Designing an antibody Fv against a Mucorales thioredoxin-like protein

How does an antibody grip a surface that is partly oily and partly polar? On this thioredoxin-like protein from Mucorales, the site combines hydrophobic side chains from helix and strand with loops that offer small polar groups and bare backbone. A binder has to cover the former without stranding the latter away from water.

The target sequence: MSHPLIVFSKTYCPYSKKAKAILDSFDYSSPYHIVEVDLRDDGDKVKQALGEISGRYTFPNVFVQGTSIGGASEIESMHQQDQLTALLRSEGIIT

The starting Fv: VH: QVQLQQPGAELVKPGASVKLSCKASGYNFLMFPIHWVKQRPGHGLEWIGEILPILDETNYNEKIQKKATLTADKSSSTAFMQLSSLTSEDSAVYYCARNLSLGGLGVWGAGTTVTVSS VL: DILLTQSPAILSVSPGERVSFSCRASQSVSKYLHWYQQRTNGSPRLLIKYISESVSGIPSRFSGSGSGTDFTLSINSVESEDIANYYCQQDRVYPSTFGSGTKLEIK

Predicted starting complex, target first:
Amino acid sequence: MSHPLIVFSKTYCPYSKKAKAILDSFDYSSPYHIVEVDLRDDGDKVKQALGEISGRYTFPNVFVQGTSIGGASEIESMHQQDQLTALLRSEGIIT
Amino acid sequence: QVQLQQPGAELVKPGASVKLSCKASGYNFLMFPIHWVKQRPGHGLEWIGEILPILDETNYNEKIQKKATLTADKSSSTAFMQLSSLTSEDSAVYYCARNLSLGGLGVWGAGTTVTVSS
Amino acid sequence: DILLTQSPAILSVSPGERVSFSCRASQSVSKYLHWYQQRTNGSPRLLIKYISESVSGIPSRFSGSGSGTDFTLSINSVESEDIANYYCQQDRVYPSTFGSGTKLEIK
Repeated sequence: MSHPLIVFSKTYCPYSKKAKAILDSFDYSSPYHIVEVDLRDDGDKVKQALGEISGRYTFPNVFVQGTSIGGASEIESMHQQDQLTALLRSEGIIT
Repeated sequence: QVQLQQPGAELVKPGASVKLSCKASGYNFLMFPIHWVKQRPGHGLEWIGEILPILDETNYNEKIQKKATLTADKSSSTAFMQLSSLTSEDSAVYYCARNLSLGGLGVWGAGTTVTVSS
Repeated sequence: DILLTQSPAILSVSPGERVSFSCRASQSVSKYLHWYQQRTNGSPRLLIKYISESVSGIPSRFSGSGSGTDFTLSINSVESEDIANYYCQQDRVYPSTFGSGTKLEIK
């Protein structure tokens, strides 16, 4: 099954919680995928891989169609400018 | 351009193992599942399993005998399927495939024909 | 496992005719139903995703419909290049499953 929207997160992180709260405000065709990196035994390997492909070693890290669109600050900025809605709709993630 | 490259053929003996490769290009390999599909001559398509390379997260078809082990190598952008304890029933074309955006297998390799022969 | 039953096994039609392929699921697959074409010696090609959504590069003569458990792929005017096997697939639940296929023949 595909993961067109995937959020790498830490359960205790206020920024991760904020990004997820913003994303939860949309009506999805399928639930988006959340990976709580702090709950994984291989969390350090996942963090390293994310840094290699996106340049971001911090959380949250939000991926749309395999490309990082940023963390909490970027998500909030995009949302306030209606750019997040447009992106998610153009990619078929929301209706 | 998204592509999945597979070798064309593998000839193997009964009881042996074979490791099939699927080299991905043109997209972020780690972030999309790679699926594996079996097709025996004159038969339909059978889903074997999938791997999400960033997480090494696998899902296997539990209905069929455990034959396959799925792995991924991020440095070479290559997914692998190892088939073990081969019998004549394992002779088939094996495809790797990738989802488009939300669903549906929109990108397919050309398939590897595995022939199990003594 | 969700069984996908495709009927009939073989469709034989004349060029220019409308043809419909049936796929029936043993339980609801919601919208998670996709259609594939496979020509002789070729890889499967995704035709329709999510019951009825178009796929880039696929001729507009292909369309899909249905809901829940009962699905149809249609070609509104069959061309000779459409000779192939056609498969439905569900990916709502593990394991993902394919239908048994329908072979399209042109008279």

Binder residues are marked heavy or light, and numbering runs sequentially along each chain rather than by an antibody scheme. Nothing here is measured: the structures are computed, and each swap's effect is inferred from the modelled interface. Every step starts from the best design so far, called the template.

What happens with heavy L102→F/light R92→Y? Predicted affinity is far lower. Heavy L102 rests against target P4 and G92 and makes a backbone hydrogen bond to target S2, while light R92 only grazes target M1. The variant cannot be placed reliably, so we have no new contacts to inspect and cannot divide the blame.

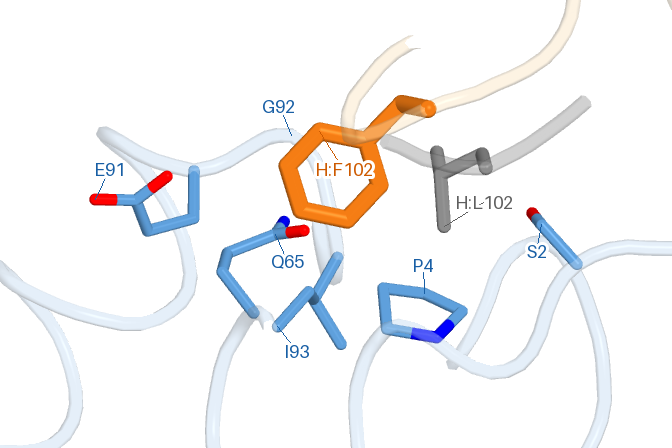
Heavy L102→F near target S2, P4 and G92, with the old side chain gray, the new one orange and target residues blue. Only one of the repeated predictions is pictured each time, with dashes for its possible hydrogen bonds; only those that persist from model to model count as bonds in the text.

How does heavy G103→E fare? It is predicted to be harmful. The glycine's backbone hydrogen-bonds to target S2, and with glutamate the binding arrangement becomes uncertain. Perhaps the loop needs glycine's flexibility, or lacks room for a charged side chain.

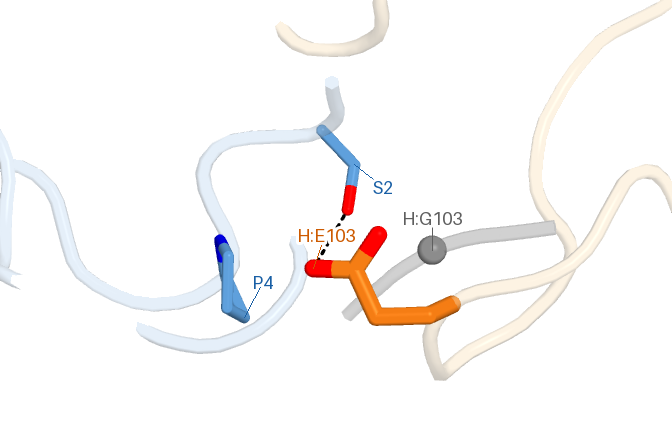
Heavy G103→E beside target S2 and P4.

What would you expect from heavy H35→I? This swap is predicted to boost binding, and it enters the template. The histidine merely brushes target M1, and isoleucine has no consistent target contact. Elsewhere, heavy S101 gains a backbone hydrogen bond to target Q65 as heavy G103 loses its bond to target S2. The benefit may be indirect, through the seating of the neighbouring loop.

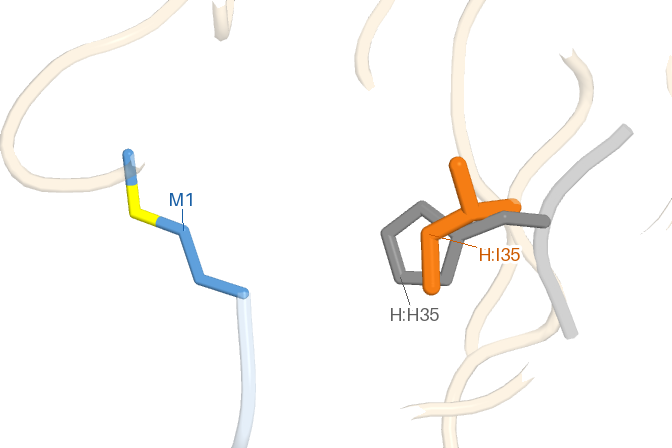
Heavy H35→I with target M1.

And heavy L52→F/heavy L55→N/light R92→D? Predicted affinity decreases sharply, and no dependable complex emerges. Heavy L52 and light R92 have only marginal contacts, but heavy L55 nestles among target V35, R40 and V46. Polar asparagine plausibly suits that largely oily patch poorly, though this step does not isolate it.

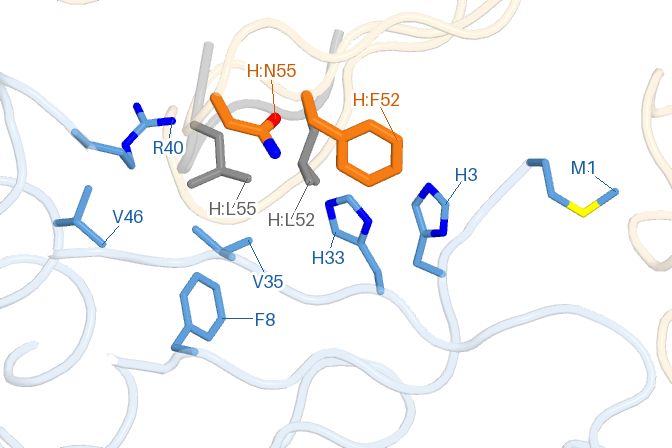
Heavy L52→F/heavy L55→N among target H3, H33, V35, R40 and V46.

What does light Y94→L do? It comes out behind in the prediction. Tyrosine lies against target M1, whereas leucine finds no lasting partner. Heavy P33 also loses contact with target H3, and light Y32 loses a hydrogen bond to the backbone of target S29. Leucine may lack the reach to hold the target's N-terminus.

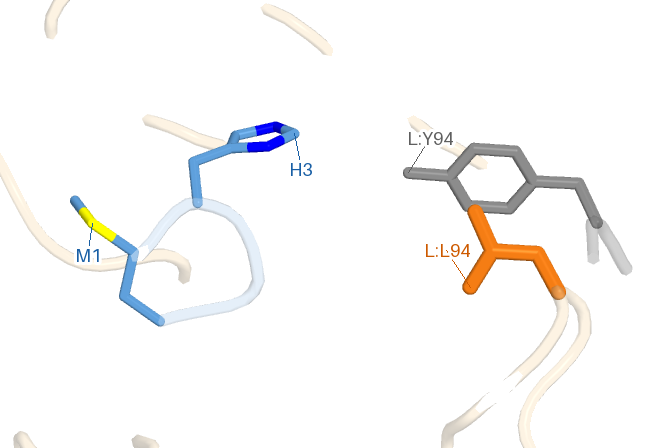
Light Y94→L near target M1 and H3.

Does moving a branch point, as in heavy L102→I, matter? It is predicted to be harmless but brings no gain, so the template keeps leucine. In this template, leucine touches target E91 and G92. Isoleucine touches target P4 and G92 instead, and heavy S101 stops packing against target Q65. The rearrangement looks like an even trade.

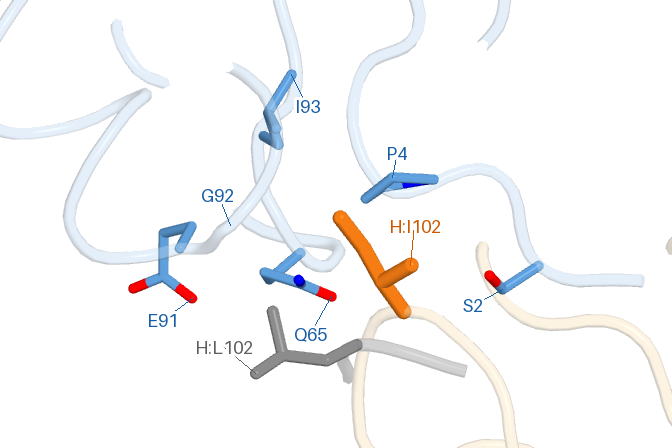
Heavy L102→I with target P4, Q65, E91 and G92.

What about heavy L102→V/light Y32→F? Predicted affinity is higher, and both swaps are carried forward. Valine sits against target P4 rather than E91 and G92. On the light chain, tyrosine's hydrogen bonds to the backbone of target S29 and S30 give way to a phenyl ring resting on S29. Those bonds seem dispensable, but neither swap can claim the gain alone.

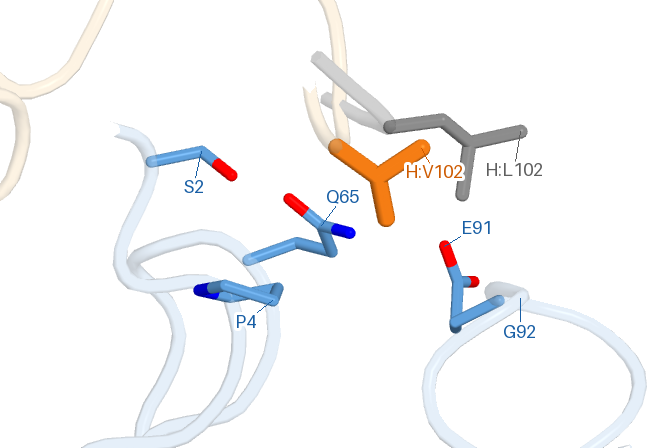
Heavy L102→V beside target P4, E91 and G92.

Where does heavy L55→V lead? Predicted affinity increases, and valine joins the template. It keeps leucine's contacts with target V35, R40 and V46, including the backbone hydrogen bond to R40. Next door, heavy I54 now reaches target L50. A shorter side chain may let the loop settle closer, apparently enough to outweigh the new approach of two negative charges, heavy D56 and target D42.

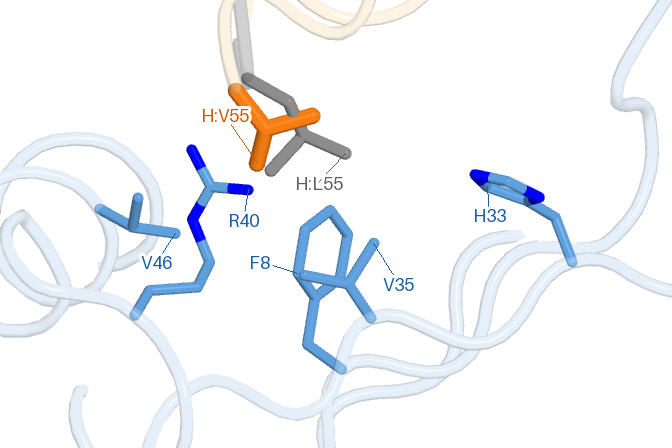
Heavy L55→V among target V35, R40 and V46.

How would you call heavy I54→F/light F32→Y/light Y94→L? The trio is predicted to diminish binding greatly. In the template, heavy I54 meets target F8 and L50, light F32 meets target S29 and S30, and light Y94 meets target M1. The variant's placement is too uncertain to compare. Light Y94→L is already unfavourable alone, and a ring at heavy 54 could add crowding.

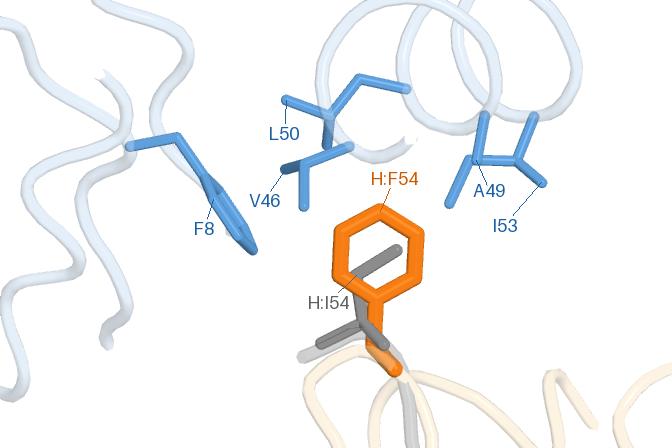
Heavy I54→F near target F8, A49 and L50.

What if we add one carbon with heavy V102→I? Predicted affinity is essentially unchanged, and valine stays. Contact with target P4 is exchanged for a backbone hydrogen bond to target S2, suggesting that this loop has more than one comparable way to sit.

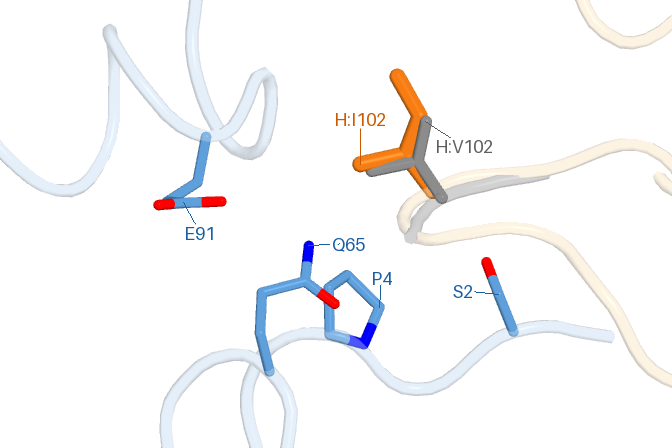
Heavy V102→I with target S2 and P4.

How does the interface respond to heavy F32→L? This step falls far behind in the prediction. Phenylalanine lies across target Q65 and G66, while leucine makes no sustained contact. Glycine leaves its backbone exposed, and a flat ring probably covers such a surface better than a branched chain does.

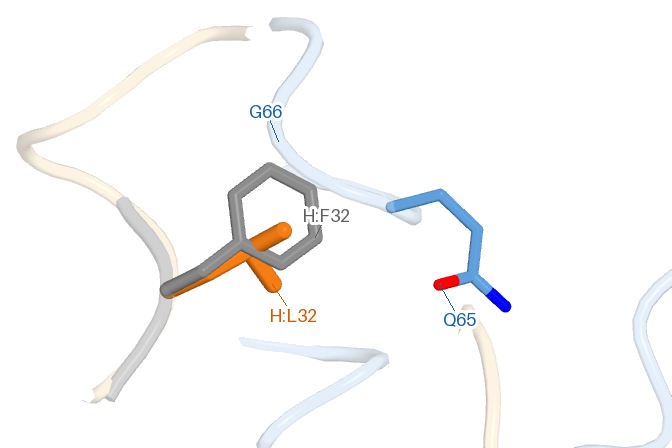
Heavy F32→L beside target Q65 and G66.

What comes of heavy S101→G/light F32→I/light Y94→F? Together they are predicted to be very harmful. Heavy 101 trades its backbone hydrogen bond to target Q65 for glancing contacts. Light 32 goes from covering target S29 and S30 to skimming S30, and light 94 no longer holds target M1. Light K31 also loses its hydrogen bond to target S29. Heavy D56 moves away from the like charge of target D42, but that relief seems small beside losses spread over three loops.

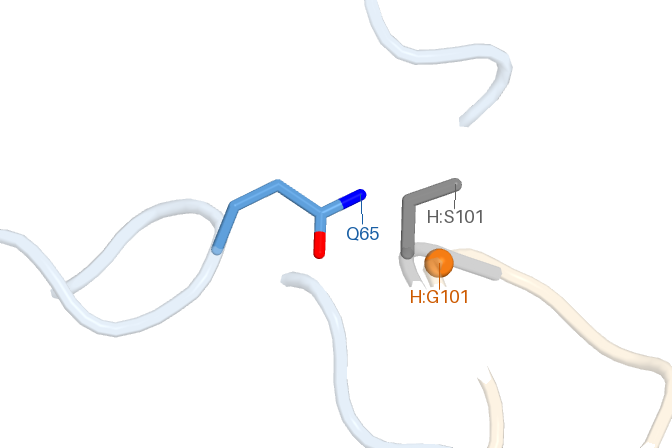
Heavy S101→G with target Q65.

Which way does heavy L30→V/heavy L52→F go? Predicted affinity is much lower. Both positions actually firm up faint contacts, valine with target I53 and phenylalanine with target H3 and I6, and heavy S101 gains packing against target Q65. Yet heavy V55 loses target V46, heavy E57 loses its hydrogen bond to target H33, and light F32 loses target S29. A closer local fit may be shifting the rest of the interface, though we cannot say through which swap.

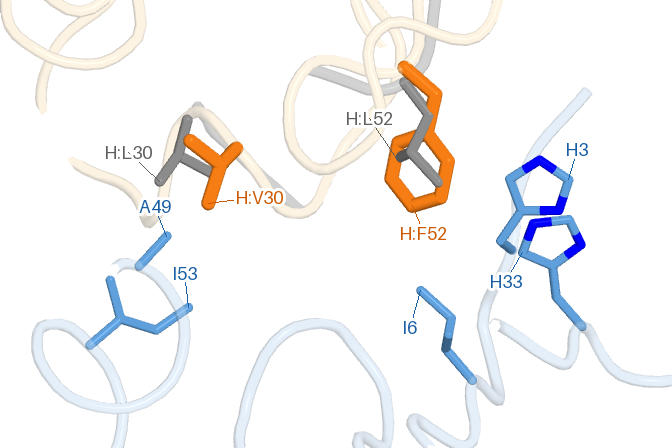
Heavy L30→V/heavy L52→F with target H3, I6, H33 and I53.

What do you make of heavy N28→T/heavy V102→I/light Y50→I? The set is predicted to be helpful, and all three enter the template. Heavy 28 exchanges a hydrogen bond to the backbone of target G66 for contact with target I53, a natural partner for threonine's methyl group. Heavy 102 adds target G92 to its contact with P4. Light 50 gives up a faint touch on target S2, and heavy S101 loses its backbone bond to target Q65. Since heavy V102→I alone is neutral, the gain probably involves one or both of the other swaps.

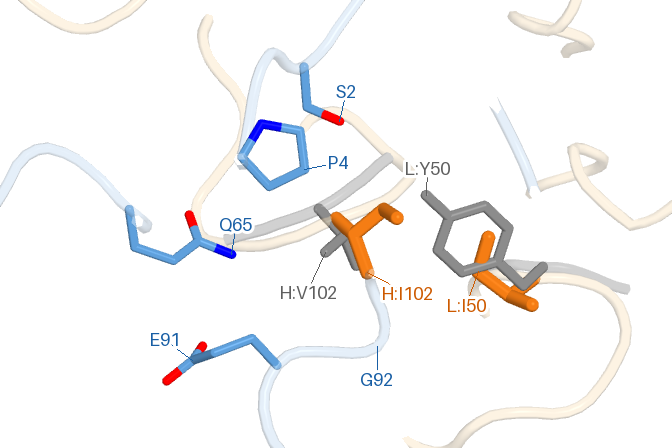
Heavy V102→I/light Y50→I near target S2, P4 and G92.

Does heavy N99→T change anything? The prediction comes out about level, so asparagine remains. Both small polar side chains rest against target S2 and seem to do the same job.

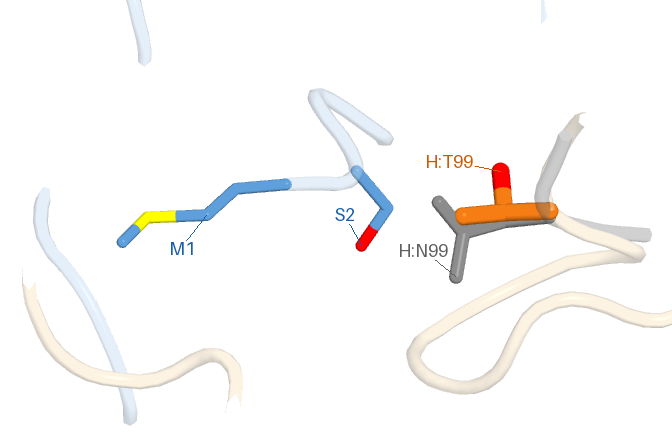
Heavy N99→T beside target M1 and S2.

What follows from heavy P33→Y? It is predicted to diminish binding severely. Tyrosine contacts target H3 just as proline does, while heavy V55 loses target V35. That hardly explains so large a drop, and proline's compactness or its restraint on the backbone may be what matters.

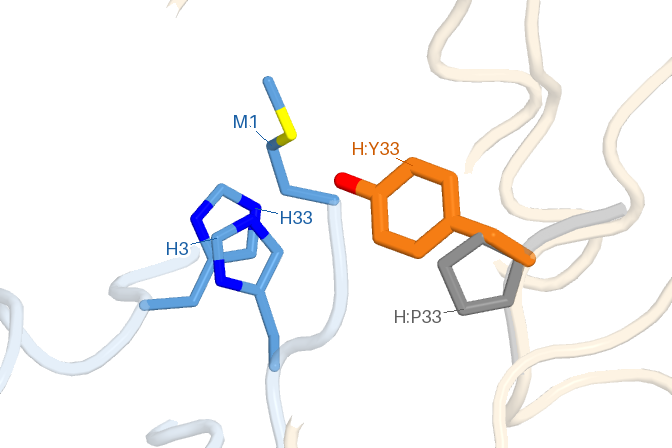
Heavy P33→Y with target M1, H3 and H33.

And how does heavy L30→N compare? Predicted affinity holds about steady, and the template keeps leucine. Asparagine still lies against target I53, while heavy I54 gains contact with target A49 and heavy I102 gains a backbone hydrogen bond to target S2. Heavy 30 apparently need not be hydrophobic.

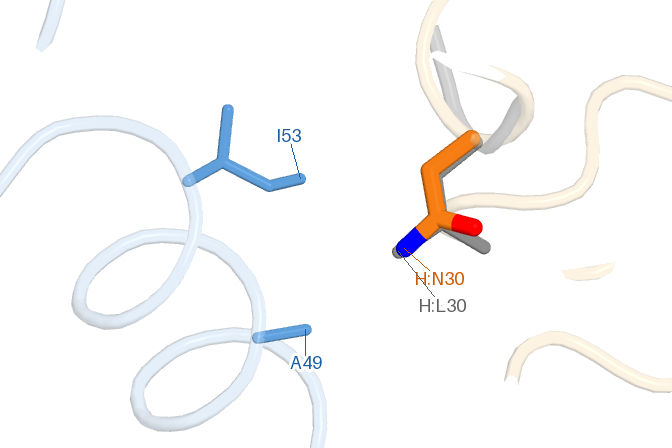
Heavy L30→N near target A49 and I53.

The best design therefore carries heavy N28→T/H35→I/L55→V/L102→I and light Y32→F/Y50→I. It comes out far ahead of the start in the prediction, and its interface is modelled with confidence.

Its sequence: VH: QVQLQQPGAELVKPGASVKLSCKASGYTFLMFPIIWVKQRPGHGLEWIGEILPIVDETNYNEKIQKKATLTADKSSSTAFMQLSSLTSEDSAVYYCARNLSIGGLGVWGAGTTVTVSS VL: DILLTQSPAILSVSPGERVSFSCRASQSVSKFLHWYQQRTNGSPRLLIKIISESVSGIPSRFSGSGSGTDFTLSINSVESEDIANYYCQQDRVYPSTFGSGTKLEIK

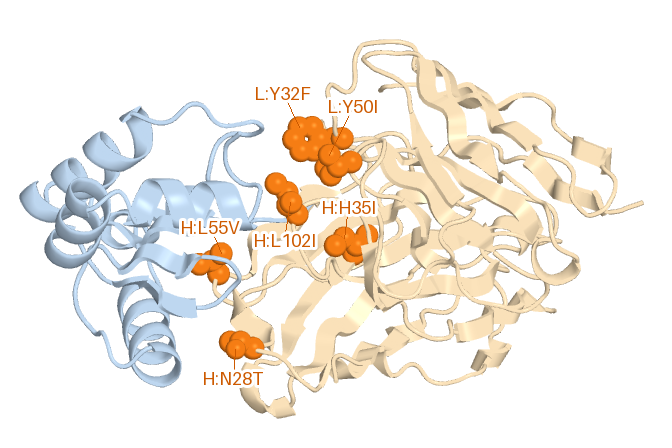
The whole final complex, with the target pale blue, the binder pale orange and side chains that differ from the start as orange spheres.

So what does this target want from a binder? The predictions favor medium or small hydrophobic side chains over its helix and strands: heavy M31 against target F8, I53 and F63, heavy I54 against target F8 and L50, and valine in preference to leucine at heavy 55, among target V35, R40 and V46. Over the target's loops they favor rings, with heavy F32 on target Q65 and G66, heavy P33 on target H3, light Y94 on target M1 and, on less direct evidence, light F32 on target S29 and S30. Hydrogen bonds from heavy E50, heavy E57 and light K31 to target M1, H33 and S29 respectively complete the modelled interface, though those positions are untested. Behind the contact surface, isoleucine is favored over histidine at heavy 35. Heavy 102 accepts leucine, isoleucine or valine, heavy 30 tolerates asparagine, and heavy 99 tolerates threonine.

The predictions argue against leucine at heavy 32 or light 94, tyrosine at heavy 33 and glutamate at heavy 103. Phenylalanine at heavy 52, 54 or 102 and asparagine at heavy 55 also deserve caution, although each appears only alongside other swaps.